# How an antibody meets the acidic face of TreP

The surface this antibody Fv covers on TreP, a protein from unclassified Twortvirinae, centres on an exposed loop flanked by strands and helices. Acidic side chains lie among aromatic patches, and the loop's backbone is open to hydrogen bonding. All structures and binding effects described here are computed, not measured.

Target sequence: MKSKEFEERIKELGYEYNCDTQEIEDGIIVEYARTKEGQTLLCVTNSYEFDIDTAWGAFEGMELEKQDELFYLFYLYARTPIHERGLRINKKEVTNHEFSIDRD

Starting antibody: VH: EVQLVESGGGLVQPGGSLRLSCVASGFRFGYSNMNWVRQAPGKGLEWLSYIAGWNGRIYYADSVKGRFTISRDNAKNSMYLQMNSLRAEDTAVYYCVRYSRGDPYGEPTGILYSWGQGTLVTVSS VL: DIVMTQSPLSLPVTPGEPASISCRSSQSVYRYFLNFLDWYLQKPGQSPQLLIYLASNRASGVPDRFSGSGSGTDFTLKISRVEAEDVGVYYCMQASRGFTFGQGTRLEIK

Predicted structure:
Amino acid sequence: MKSKEFEERIKELGYEYNCDTQEIEDGIIVEYARTKEGQTLLCVTNSYEFDIDTAWGAFEGMELEKQDELFYLFYLYARTPIHERGLRINKKEVTNHEFSIDRD
Amino acid sequence: EVQLVESGGGLVQPGGSLRLSCVASGFRFGYSNMNWVRQAPGKGLEWLSYIAGWNGRIYYADSVKGRFTISRDNAKNSMYLQMNSLRAEDTAVYYCVRYSRGDPYGEPTGILYSWGQGTLVTVSS
Amino acid sequence: DIVMTQSPLSLPVTPGEPASISCRSSQSVYRYFLNFLDWYLQKPGQSPQLLIYLASNRASGVPDRFSGSGSGTDFTLKISRVEAEDVGVYYCMQASRGFTFGQGTRLEIK
Repeated sequence: MKSKEFEERIKELGYEYNCDTQEIEDGIIVEYARTKEGQTLLCVTNSYEFDIDTAWGAFEGMELEKQDELFYLFYLYARTPIHERGLRINKKEVTNHEFSIDRD
Repeated sequence: EVQLVESGGGLVQPGGSLRLSCVASGFRFGYSNMNWVRQAPGKGLEWLSYIAGWNGRIYYADSVKGRFTISRDNAKNSMYLQMNSLRAEDTAVYYCVRYSRGDPYGEPTGILYSWGQGTLVTVSS
Repeated sequence: DIVMTQSPLSLPVTPGEPASISCRSSQSVYRYFLNFLDWYLQKPGQSPQLLIYLASNRASGVPDRFSGSGSGTDFTLKISRVEAEDVGVYYCMQASRGFTFGQGTRLEIK
């Protein structure tokens, strides 16, 4: 599953998607599912395989079926090899820590 | 209601071993990240170990790495701390701790922090 | 490991007066666009209880006299008017990469 399809499936479940860098020097990208109010439900990183963070209070407060549904989507994405997810960081200027995230 | 109940503390000689248990209820244990924290008498709080809920990733503080082993059994809603090669400085109350990340954009819908009552470990000759 | 340093370690306060506790981290606790810096109160004979999460958010049931501020590596807990029930040891804790506690600040009523 590529990142763009992952975003589409998150939105189909009724949640917001965000993608950003955690640490510019390390090239760590974090992808989030959030409530419409902006609360983080789950996030996944490109640090290592299956790096899903489930420790969010808003996730723990979800109905059990919705928890499992969202987690399963994250699992399907996270089993995708990192280099096949279609994400990369483009560094625009080193001294100002400027960057962009491109998606295939 | 969230409850965490530790057990297995007691008196042990230096070089000995103990296994602590934490039984959890009132939340989906299998998704929850769990921690052990200790407090020596008259001292501050010291984080010891963490085990992730779904993928089982484990981290240790340097003070216990190689001597302590954290594990979990999601079918029993339980977490464990195997403590080997115990030393006098391991004397402490040991807490089972559940941590959930908060969010500034609205009222939290889950419980952010849950601490057990603690179990006393005494390492003495 | 991230080292957390609190100041002061002992804080005698007259009831009704303000109090302030500083916490510094050896590395930034900024992660996921949030500052993972929490404050706990451990009252005598009790388990620690959460006061402030994400640097500035009061936990449920925490009175308005408690406030947190700061970002990155420098954080402050303030109590606008200290009351007798505020006695105990205050800890800062980072939760960005594992957990690390400060040494604690013992608040006592004079």

Numbering runs sequentially along each chain. Antibody residues are marked heavy or light, and all others belong to TreP. Each mutant is built from and compared with the working design, initially the starting antibody.

## The aromatic patches and Glu60

Heavy Trp54 rests against Phe50, Ile52 and Phe71 and hydrogen-bonds to Ile52's backbone. Light Tyr32 contacts Val30, Cys43 and Trp56, with hydrogen bonds to Gln22 and Asp53. Would you expect heavy W54L + light Y32W to be a stronger or weaker binder?

Weaker, by prediction. The mutant cannot be placed reliably, so its contacts are unknown. Leucine may underfill one patch, or tryptophan may crowd the other.

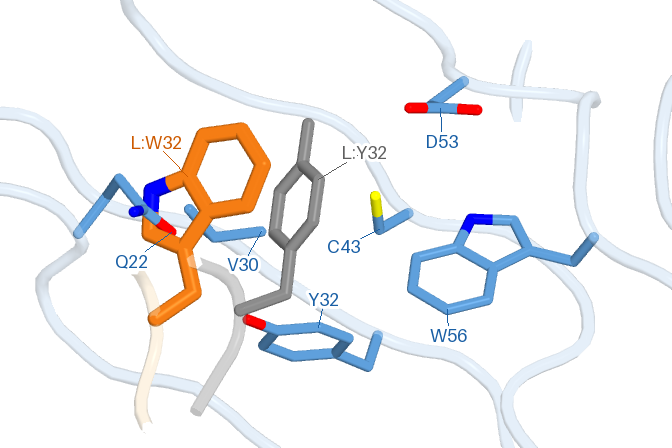
Light Y32W is overlaid on the earlier pose near target Val30, Asp53 and Trp56, with the old side chain gray, the new one orange and target residues blue. These views use one predicted model apiece and draw its polar contacts as dashes; the text goes by what most predictions agree on, which may be fewer bonds.

Heavy Ser100 hydrogen-bonds to Glu60, and heavy Gly110 grazes Gly57. Would heavy S100D + G110P lose grip on the target?

Yes, its predicted grip loosens, and no dependable binding arrangement emerges. Aspartate could repel Glu60, while proline could distort heavy CDR3, the chain's third binding loop.

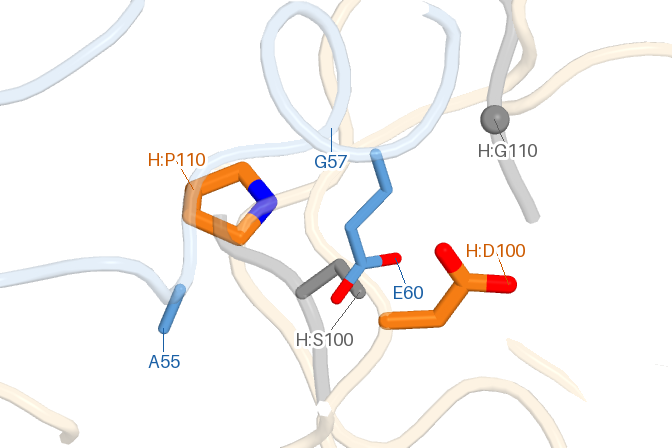
Heavy S100D + G110P is overlaid on the earlier pose beside target Ala55, Gly57 and Glu60.

Heavy Arg98, at the base of CDR3, forms a salt bridge with Glu60. What is the net effect of heavy R98K on binding?

A large predicted gain, and this becomes the working design. Lysine keeps the bridge. Heavy Arg28 gains a hydrogen bond to Gln67, heavy Tyr31 packs against Thr54 and heavy Asn33 meets Ala55, while heavy Asp103 releases Thr40 and light Leu34 leaves Trp56. The smaller charged group may let nearby loops settle better.

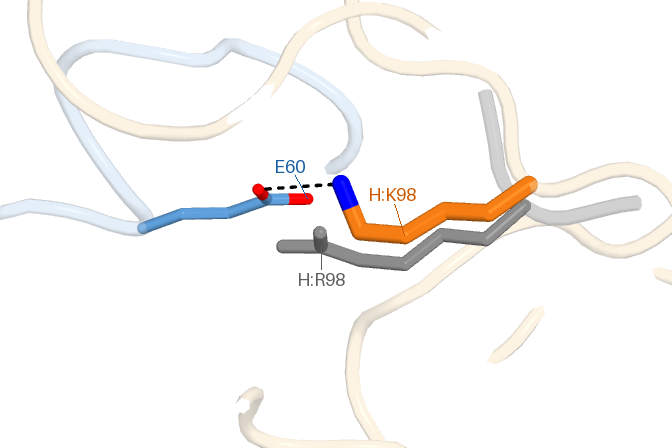
Heavy R98K is shown with target Glu60.

## Heavy CDR3 and the rim

Heavy Arg101 bridges to Asp53, lies against Ala55 and Trp56, and pairs its backbone with those of Ala55 and Gly57. Would heavy R101H make a stronger or weaker binder?

Far weaker, as modelled. The antibody shifts, histidine only brushes Phe50, and contacts with Gln67, Gln39 and Gly57 disappear elsewhere. Shorter and mostly uncharged, histidine probably cannot replace arginine at Asp53.

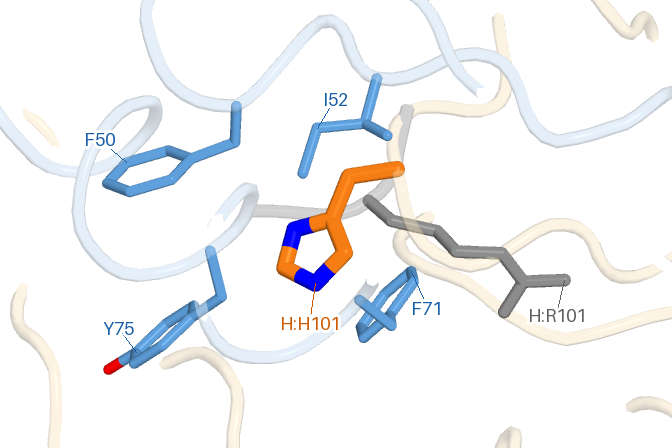
Heavy R101H is shown near target Phe50, Ile52, Phe71 and Tyr75, with the earlier antibody overlaid on the mutant's pose.

Heavy Asp103 leans on Gln39. Would heavy D103L lose grip on the target?

Yes, its computed grip loosens. The antibody sits differently, and leucine finds no lasting partner. A polar side chain may better suit this edge or the loop's shape.

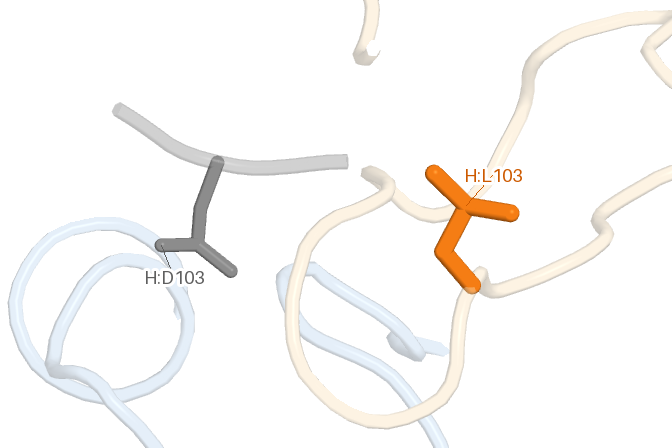
Heavy D103L is shown with the earlier antibody overlaid on the mutant's pose.

Heavy Ile111 skims Glu60, while light Phe33, in CDR1, lies against Asp20. What is the net effect of heavy I111G + light F33G?

A predicted gain in binding, and both changes carry forward. Neither glycine holds a target contact. Light Leu34 regains Trp56, although hydrogen bonds to Ile52, Gln39 and Gly57 are lost. Removing bulk may ease strain, but the contacts neither explain the gain clearly nor single out either change.

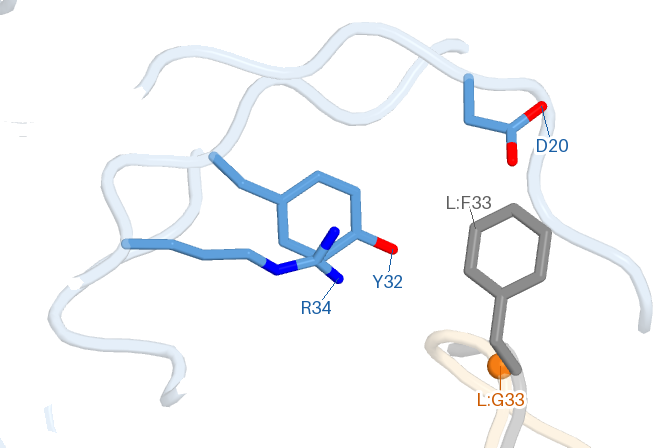
Light F33G is shown with target Asp20, Tyr32 and Arg34.

Heavy Arg57, in CDR2, rests on Tyr48, and light Tyr30, in CDR1, just reaches Glu23. Would you call heavy R57K + light Y30T a stronger or weaker binder?

Neither; predicted binding is comparable, and the working design stays. Lysine still meets Tyr48, while threonine has no stable contact. Both positions appear to tolerate some variation.

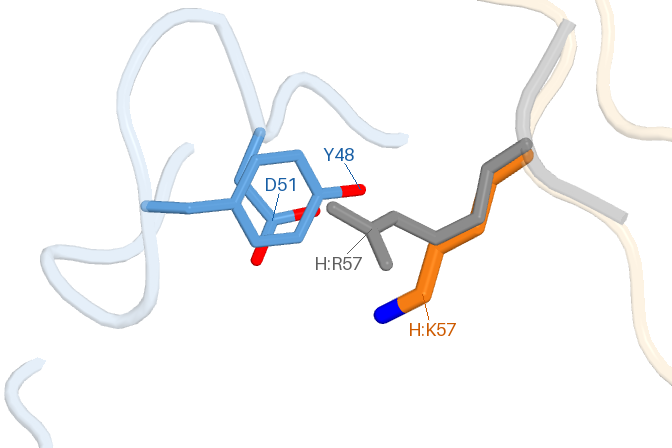
Heavy R57K is shown with target Tyr48 and Asp51.

Heavy Lys98 pairs with Glu60, and heavy Pro108 sits against Gly57. Would heavy K98I + P108D lose grip on the target?

Yes, its modelled grip loosens greatly. Neither replacement keeps a target contact, and heavy Arg101 loses its backbone bond to Gly57. New polar contacts with Asp51, Ala55 and Gln39 do not compensate. Removing a positive charge and adding a negative one probably suits this acidic surface poorly.

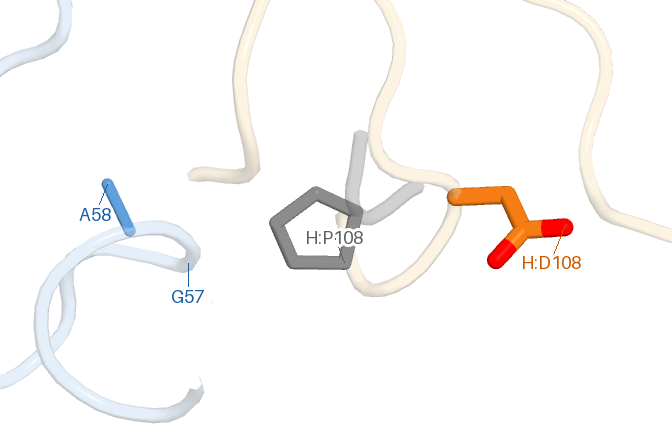
Heavy P108D is shown with target Gly57 and Ala58.

## The central loop and adjoining helices

Heavy Arg28, in CDR1, touches Leu64, hydrogen-bonds to Gln67 and bridges to Asp68. Heavy Arg101 holds the loop between Asp53 and Gly57. What is the net effect of heavy R28H + R101F?

A large predicted loss in binding, with no trustworthy placement of the antibody. Giving up arginine's charge opposite both aspartates is a plausible cause, though each change's share is unknown.

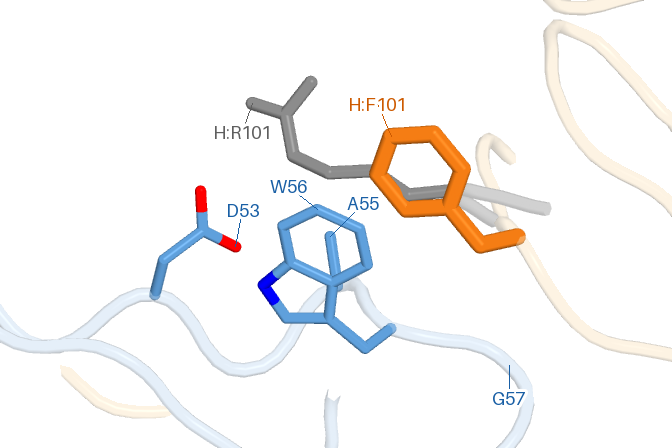
Heavy R101F is overlaid on the earlier pose beside target Asp53, Ala55, Trp56 and Gly57.

Heavy Tyr31, in CDR1, nestles among Thr54, Phe59, Gln67 and Phe71, hydrogen-bonding to Asp68 and, through its backbone, Thr54. Heavy Arg101 engages the Asp53 loop. Would heavy Y31M + R101K bind more strongly or more weakly?

Far more weakly, by prediction. The antibody shifts, leaving methionine against Ile28 and Ser47 and lysine grazing Glu49. Charge alone may not replace arginine, but losing tyrosine's ring and hydroxyl could equally be responsible.

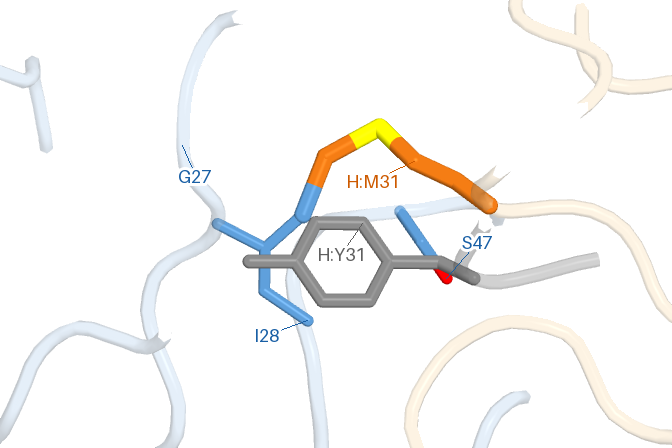
Heavy Y31M is shown near target Gly27, Ile28 and Ser47, with the earlier antibody overlaid on the mutant's pose.

Heavy Ser100 donates a hydrogen bond to Glu60. Would heavy S100T lose grip on the target?

No, its predicted grip stays about the same, and serine is retained. Threonine only brushes Glu60 and Ala55 through Gly57, while heavy Trp54 regains its Ile52 bond and light Arg97 bridges to Glu23. Serine's hydrogen bond seems dispensable, or these gains offset its loss.

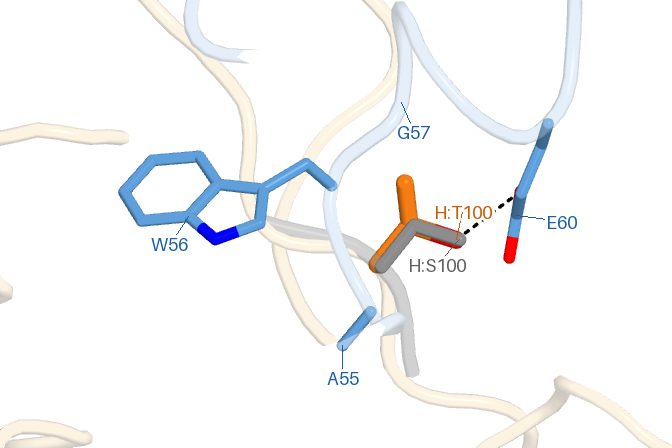
Heavy S100T is shown with target Ala55, Trp56, Gly57 and Glu60.

Heavy Gly111 has no persistent partner on TreP. What is the net effect of heavy G111A?

Essentially none on computed binding, so glycine stays. Alanine also lacks a partner, though contacts with Ile52, Thr54 and Gln39 appear elsewhere. There seems to be room for a methyl group.

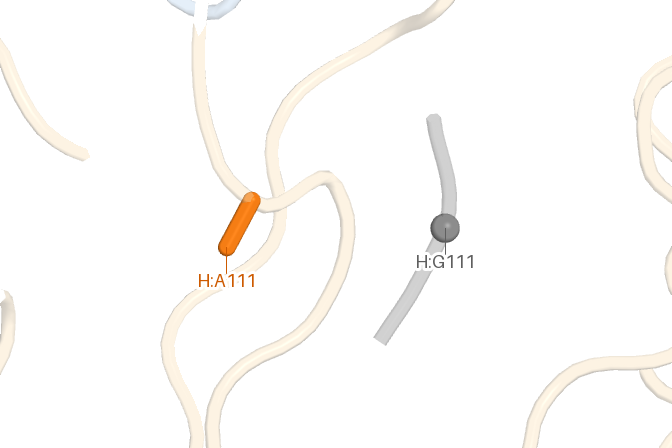
Heavy G111A is shown with the earlier antibody overlaid on the mutant's pose.

Heavy Lys98 offers its charge to Glu60, while heavy Pro108 covers Gly57. Would heavy K98Y + P108M be a stronger or weaker binder?

Far weaker, as modelled. Tyrosine touches and hydrogen-bonds to Glu60, and methionine meets Gly57. Contacts with Ile52 and Glu23 return, but the Glu60 salt bridge and heavy Arg101's backbone bond to Gly57 vanish. Both mutants at this pair of positions share those losses, suggesting that lysine's charge, proline's rigidity or both matter.

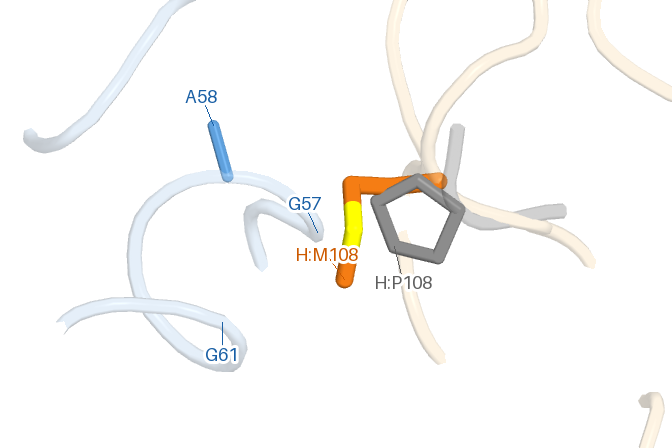
Heavy P108M is shown with target Gly57, Ala58 and Gly61.

## The CDR1 loops

Heavy Asn33 contacts Ala55, while light Ser28 has no regular target partner. Would heavy N33L + light S28V lose grip on the target?

No, its predicted grip tightens, and both changes join the working design. Leucine keeps the Ala55 contact, valine finds no partner, and light Tyr32 adds packing against Asp53. Leucine may better match alanine's nonpolar methyl group, though valine could help indirectly.

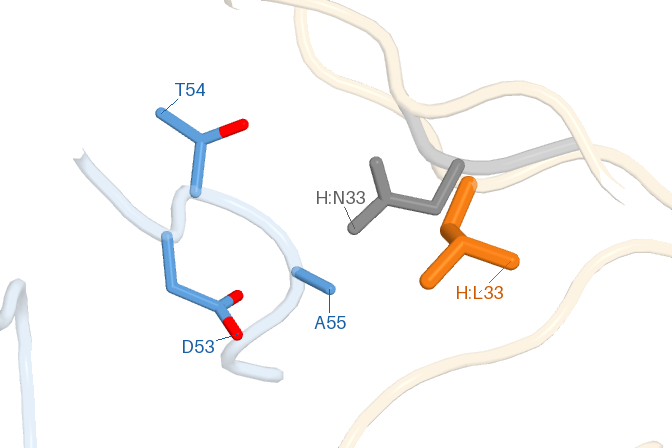
Heavy N33L is shown with target Asp53, Thr54 and Ala55.

Heavy Leu33 rests on Ala55. Light Tyr32 fits among target Val30, Tyr32, Cys43, Asp53 and Trp56, hydrogen-bonding to Asp53. What is the net effect of heavy L33I + light Y32L?

A predicted loss in binding, so neither change is kept. Isoleucine still meets Ala55, but light Leu32 retains only Val30 and Trp56. The missing ring and hydroxyl are the likelier cause, although isoleucine's branching may contribute.

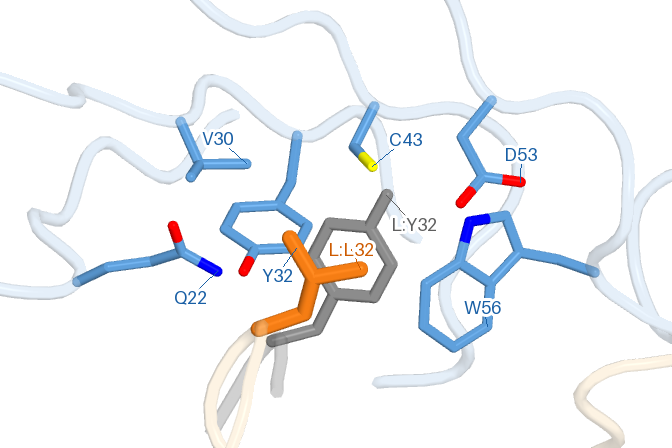
Light Y32L is shown with target Val30, Tyr32, Cys43, Asp53 and Trp56.

## The whole interface

The best design combines heavy N33L + R98K + I111G with light S28V + F33G. It is predicted to bind far better than the starting antibody, with a confidently modelled interface.

Final antibody: VH: EVQLVESGGGLVQPGGSLRLSCVASGFRFGYSLMNWVRQAPGKGLEWLSYIAGWNGRIYYADSVKGRFTISRDNAKNSMYLQMNSLRAEDTAVYYCVKYSRGDPYGEPTGGLYSWGQGTLVTVSS VL: DIVMTQSPLSLPVTPGEPASISCRSSQVVYRYGLNFLDWYLQKPGQSPQLLIYLASNRASGVPDRFSGSGSGTDFTLKISRVEAEDVGVYYCMQASRGFTFGQGTRLEIK

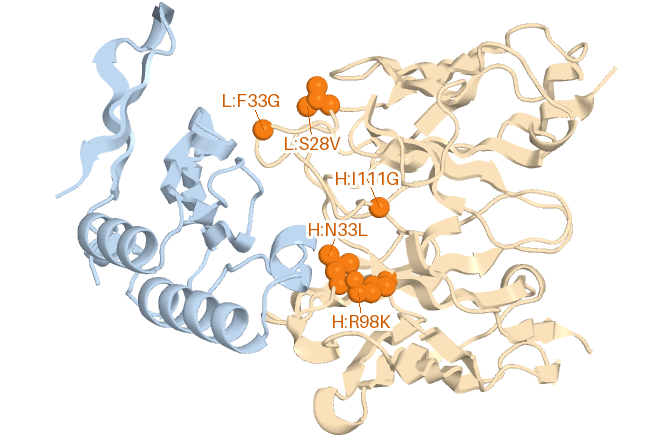
The final complex shows TreP in pale blue and the antibody in pale orange, with side chains that differ from the start as orange spheres.

The predictions favor positive side chains facing TreP's acids: heavy Arg101 at Asp53, heavy Lys98 at Glu60 and, less directly tested, heavy Arg28 at Asp68. Evidence from paired changes supports keeping heavy Tyr31, heavy Trp54 and light Tyr32, which combine aromatic packing with hydrogen bonds. It also supports nonpolar heavy Leu33 and heavy Pro108 against Ala55 and Gly57, and small residues at heavy 111 and light 33.

The predictions disfavor removing those positive charges, replacing heavy Asp103 with leucine and, more tentatively, adding acids near Gly57 and Glu60. They lean toward designs that preserve heavy Arg101's backbone pairing with Ala55 and Gly57.